# Designing a minibinder against a peptidyl-prolyl isomerase

An arginine projects from a strand at one side of our site, with a glycine-rich loop and a short, partly aromatic helix making up much of the rest. The target is a peptidyl-prolyl cis-trans isomerase from Actinomycetota, and the binder is a 74-residue helical miniprotein. All structures and effects here are computed predictions of the interface, not measurements.

Target: MTINTSKTYYAHFVTTAGSFVVKLDAQSAPITTNNFVFLAEHQFYKCVIFHRVIPGFVVQGGDPTGTGGGGPGYTIKDELPKAGNPTYPLYSLAMANTGSANTGGSQFFIVTGPSGEALPNTYSLFGQVISGQNVVKILNEAGSASGVPPTVTHRMLSVTISEA

Starting binder: MDKEAVERMKRWLKIIYPPLREMDDETLELIIELEANLRIAAQKFYFSPEERKEAKKNARKTARKLLKRLKESQ

Mutations are always in the binder. Each variant is built on, and compared with, the best design so far, called the reference.

## The edges of the interface

We begin with I15→F in the first helix, where the isoleucine has no consistent contact with the target. Judged against the reference, the variant's predicted hold is firmer, so F15 is kept. The ring packs on target H42, probably spanning a gap that isoleucine cannot.

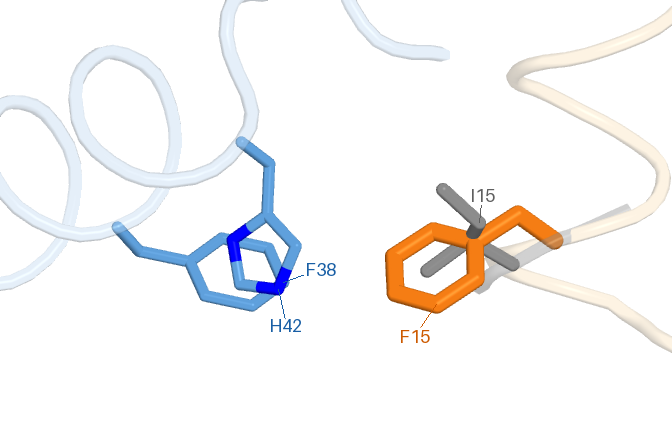
I15→F near target F38 and H42, with the old side chain gray, the new one orange and target residues blue. Each close-up shows one of several predicted models, with close polar atoms joined by dashes; some don't hold up in repeat predictions, and the text doesn't count them.

Let's talk about F47→S, which replaces a loop residue resting on target G68. It helps predicted binding and is carried forward. S47 makes no lasting contact, but binder K44 now hydrogen-bonds to target S100 and, backbone to backbone, to T98, while binder F45 packs on target G99. Removing the ring may let the loop settle differently.

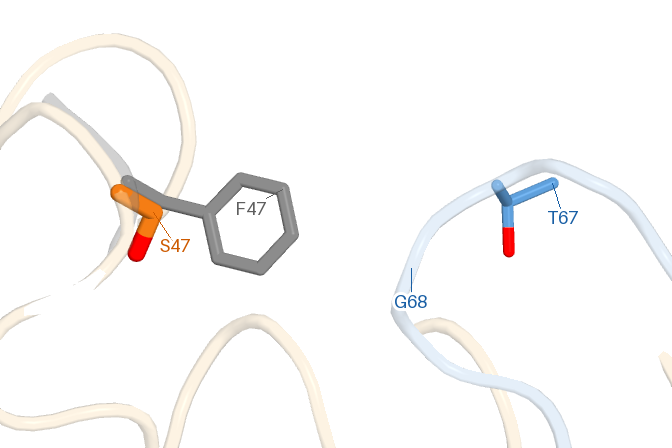
F47→S beside target T67 and G68.

## The first helix and its neighbors

M9→Y changes a methionine that packs on target P64. Given this mutation, the model expects diminished binding. Tyrosine keeps P64, adds target T65 and hydrogen-bonds to the target's G71 backbone, while binder M1 leaves target T67. The rigid ring may displace the helix: more contacts need not mean a better fit.

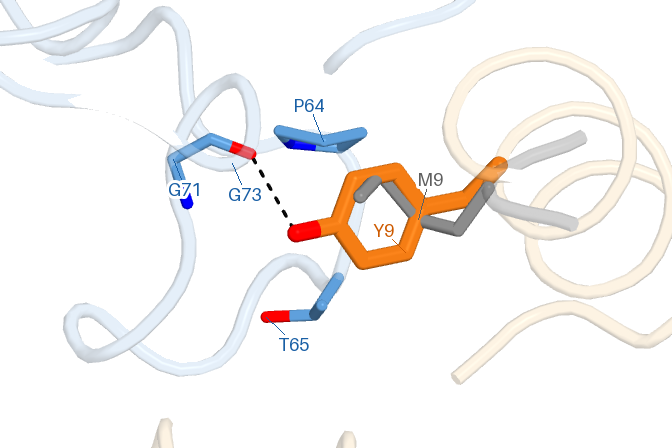
M9→Y with target P64, T65, G71 and G73.

W12→Q replaces a tryptophan that nestles against target F38, L39, H42, F44 and P72 and hydrogen-bonds to the P72 backbone. This is a strongly affinity-reducing change in the prediction, and the binder can no longer be placed with confidence. Glutamine can donate a hydrogen bond, but presumably cannot fill this hydrophobic pocket as an indole does.

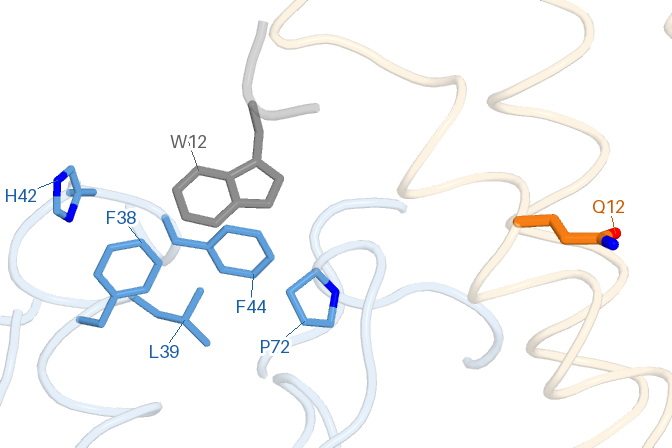
W12→Q, laid onto the earlier design's pose, with target F38, L39, H42, F44 and P72.

F15→H/I40→N alters the ring on target H42 and a third-helix isoleucine lying across target T67, G68 and G69. Put simply, the pair makes the modelled binder stick far less tightly. H15 still packs on H42, and N40 hydrogen-bonds to the backbones of T67 and G69. Trading nonpolar cover for polar groups that must shed water may be costly, though neither mutation can be blamed alone.

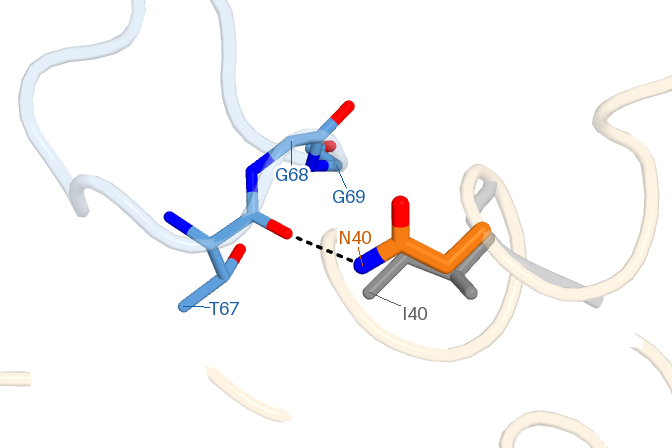
I40→N against target T67, G68 and G69.

R8→V shortens an arginine that only brushes target K46, C47 and P64. The variant's computed hold is looser than the reference's. Valine grazes target F44, on which binder M9 now packs. These contacts explain little, although valine's weak helix propensity could contribute.

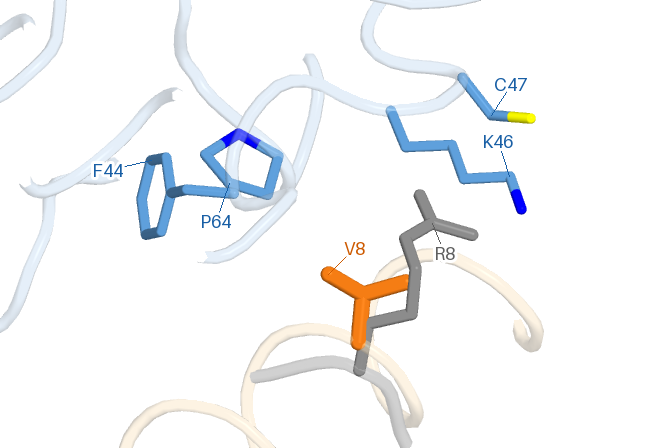
R8→V near target F44, K46, C47 and P64.

Consider M1→Y, at the terminal residue that packs on target T65 and T67. It hurts predicted binding. Tyrosine touches the same threonines, so the contacts leave the loss unexplained.

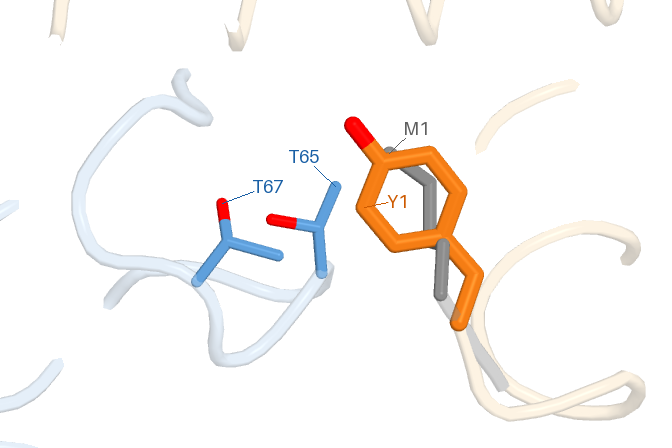
M1→Y beside target T65 and T67.

## Along the glycine-rich loop

A36→E replaces a third-helix alanine sitting on target G69. Here the model expects weaker binding. Glutamate keeps G69 and both packs on and hydrogen-bonds to target T67, but the binder's M1 loses T67 and its K44 loses the bond to target S100. A carboxylate pressed against this uncharged loop may cost more than its hydrogen bond repays.

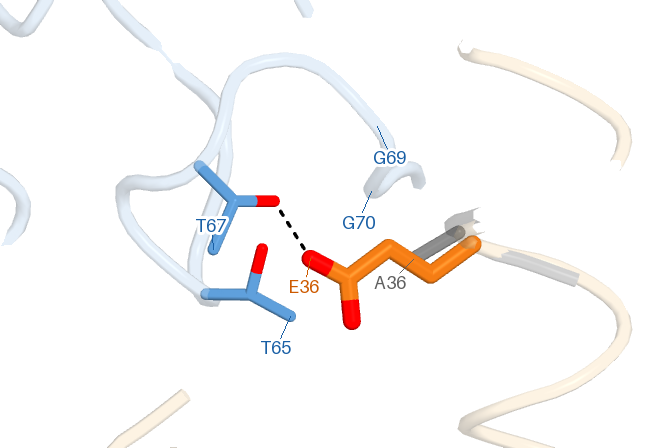
A36→E with target T65, T67, G69 and G70.

L13→A trims a leucine in light contact with target P72 and G73. For the complex, this is predicted to be an affinity-reducing change. Alanine keeps no regular contact, and binder M1 slips off target T67. The leucine's bulk may help support the first helix.

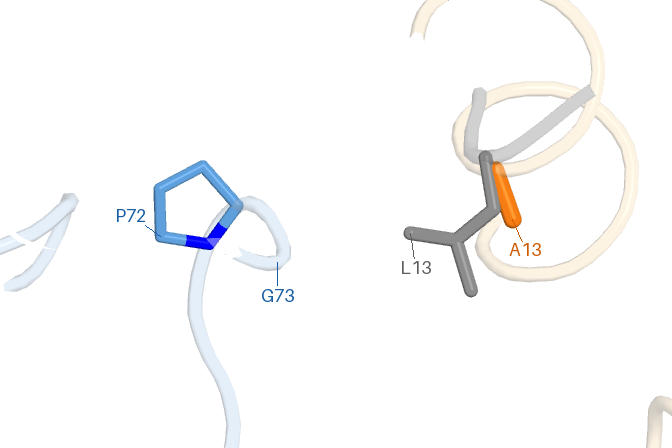
L13→A near target P72 and G73.

E35→L exchanges a glutamate that just skims target G69. The binder is predicted to stick about as tightly as before, and the reference stands. Leucine skims G69 too, which suggests that neither side chain contributes much.

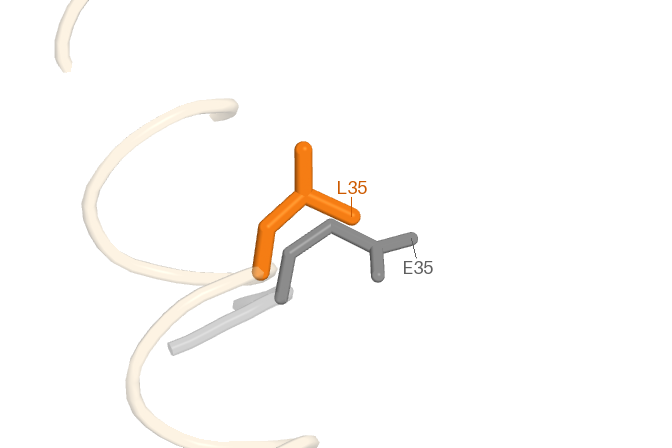
E35→L, with no target residue close enough to be drawn.

## From the glycines to the target's arginine

E35→R/Y46→E changes that same glutamate and a loop tyrosine that packs on target R52 and N97. Against the reference, the predicted hold is firmer, and both mutations are kept. R35 packs on target G73 and hydrogen-bonds to its backbone, while E46 stays on R52 and hydrogen-bonds to target Q60. Arginine suits exposed backbone carbonyls and glutamate suits a polar, positive patch, but we cannot divide the credit.

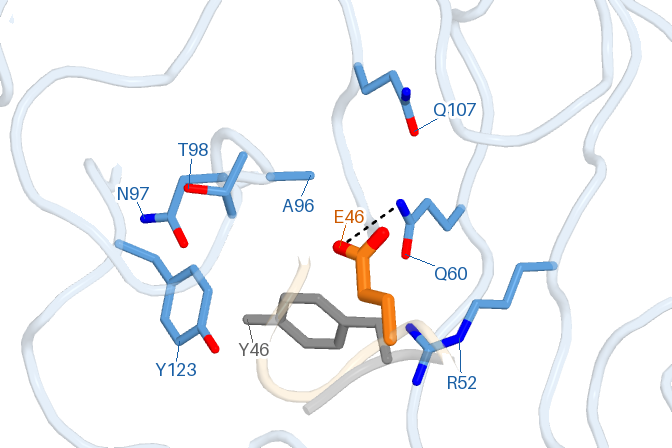
Y46→E among target R52, Q60, A96, N97, T98, Q107 and Y123.

Now take A36→V, again at the alanine on target G69. It helps modelled binding and joins the reference. Valine has the same partner, and probably covers it more fully. Because glycine has no side chain, a compact nonpolar group can lie directly against its backbone.

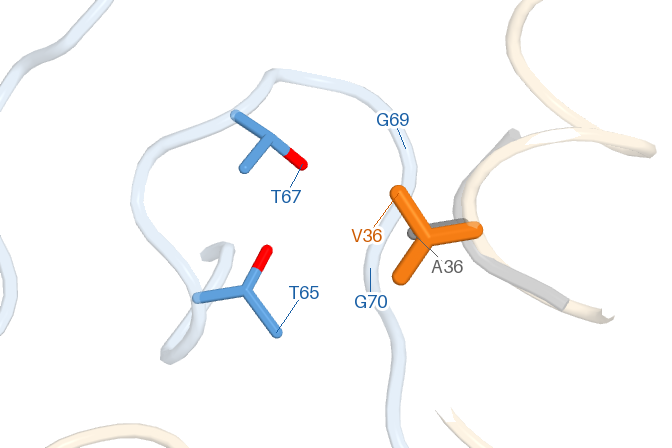
A36→V with target T65, T67, G69 and G70.

E46→Q removes the charge from the residue that packs on target R52 and hydrogen-bonds to Q60. The model expects essentially unaltered binding, so E46 stays. Glutamine retains both interactions and adds a hydrogen bond to the target's N97 backbone. Negative charge seems dispensable here.

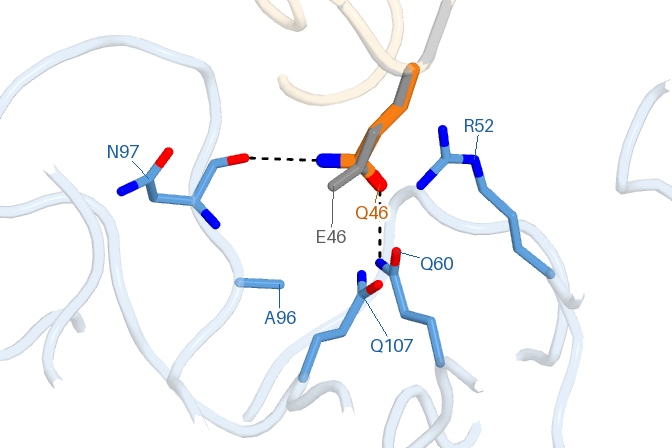
E46→Q with target R52, Q60, A96, N97 and Q107.

E46→D shortens the same link to target R52 and Q60. The change is computed to be roughly affinity-neutral and is not adopted. Aspartate keeps both partners and forms a salt bridge with R52. Glutamate, glutamine and aspartate all pack on R52 and bond to Q60, which may matter more than charge or length.

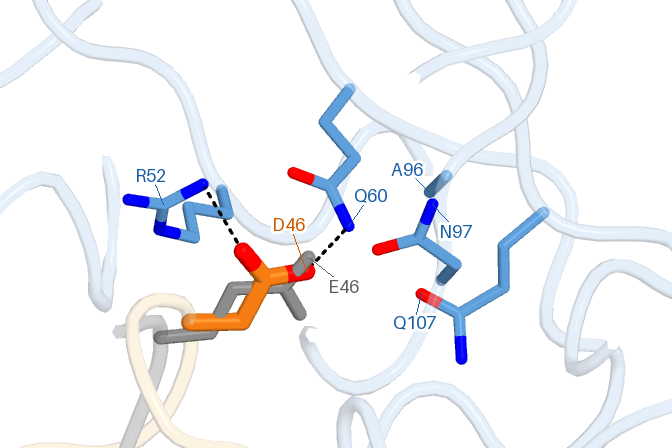
E46→D with target R52, Q60, A96, N97 and Q107.

## The third helix and the loop that follows

F45→Y adds a hydroxyl to the ring lying on target G99. In the model, the binder sticks much as before, and F45 remains. Tyrosine packs on the same glycine, so the ring probably does the work.

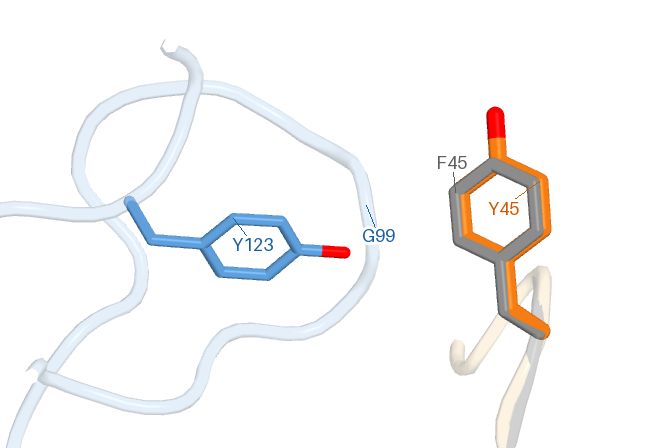
F45→Y near target G99 and Y123.

V36→Y/Q43→T changes the valine on target G69 and a glutamine that packs on target T98. Compared with the reference, the predicted hold is far looser. Y36 spreads over target T67 and G69, while T43 hardly reaches T98, and a new salt bridge from binder E46 to target R52 does not compensate. Crowding at 36, lost packing at 43, or both could be responsible.

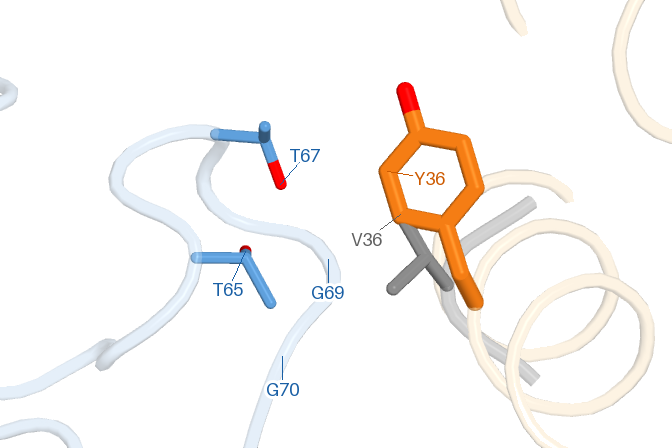
V36→Y against target T65, T67, G69 and G70.

Let's turn to R39→E/F45→W. The arginine packs on target G69 and T98 and hydrogen-bonds to the T103 backbone, and the phenylalanine covers target G99. The pair greatly hurts predicted binding. E39 keeps the packing but loses the hydrogen bond, as expected when a donor becomes an acceptor. W45 leaves G99 and only grazes target R52 and Y123. Either loss could account for the drop.

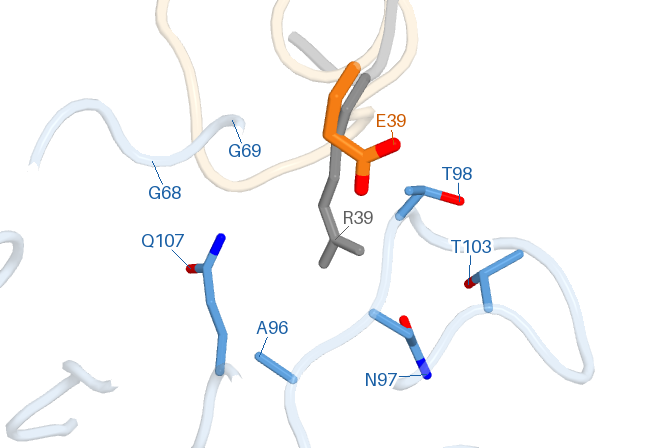
R39→E among target G68, G69, A96, N97, T98, T103 and Q107.

L13→I/V36→I changes the leucine brushing target P72 and G73 and the valine on target G69. Given both, the model expects little change in binding, so the reference stands. I13 has no consistent contact, while I36 packs on target T65 as well as G69. Both swaps may be tolerated, or their effects may cancel.

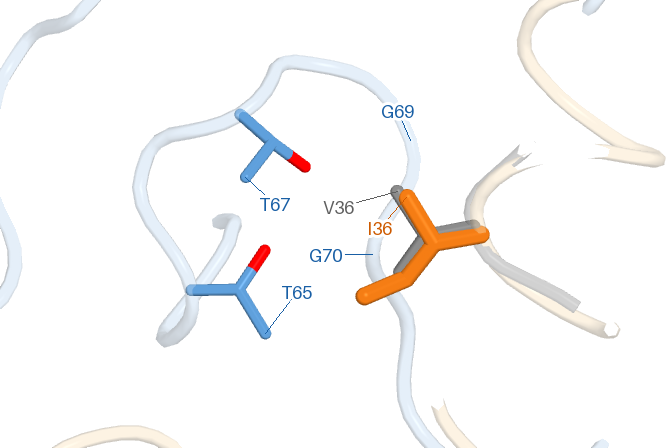
V36→I with target T65, T67, G69 and G70.

## What the target wants

The best design carries I15→F/E35→R/A36→V/Y46→E/F47→S. Its interface is modelled with confidence, and it is predicted to bind far better than the starting design.

Final binder: MDKEAVERMKRWLKFIYPPLREMDDETLELIIELRVNLRIAAQKFESSPEERKEAKKNARKTARKLLKRLKESQ

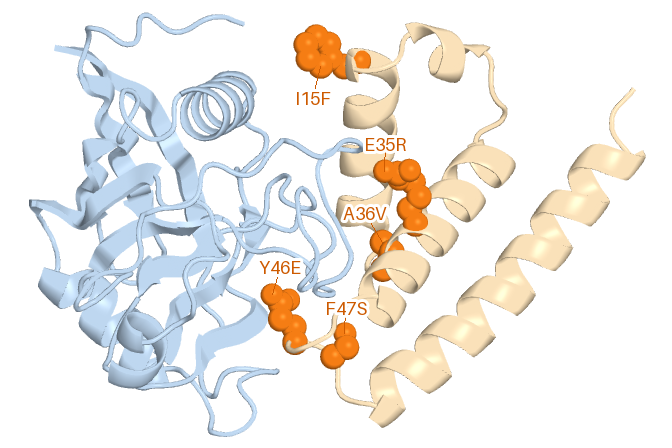
The final complex, with the target pale blue, the binder pale orange and side chains that differ from the start as orange spheres.

On the first helix, the predictions favor tryptophan at 12, filling the pocket formed by target F38, L39, H42, F44 and P72, with phenylalanine at 15 on H42. They also favor keeping binder M1, R8, M9 and a bulky aliphatic residue at 13.

Over the target's glycine-rich loop, they favor a compact nonpolar side chain such as valine at 36. With less certainty, since these were changed in pairs, they favor isoleucine at 40 and arginines at 35 and 39 that donate hydrogen bonds to the target's backbone.

In the binder loop that follows, the models prefer phenylalanine or tyrosine at 45 on target G99, an acid or amide at 46 facing target R52 and Q60, and serine over phenylalanine at 47. Binder Q43 and K44 hold target T98.

The predictions argue against giving up W12, placing tyrosine at 1 or 9, or putting an acid at 36. An added hydrogen bond or salt bridge does not by itself improve predicted binding, especially when packing is lost elsewhere.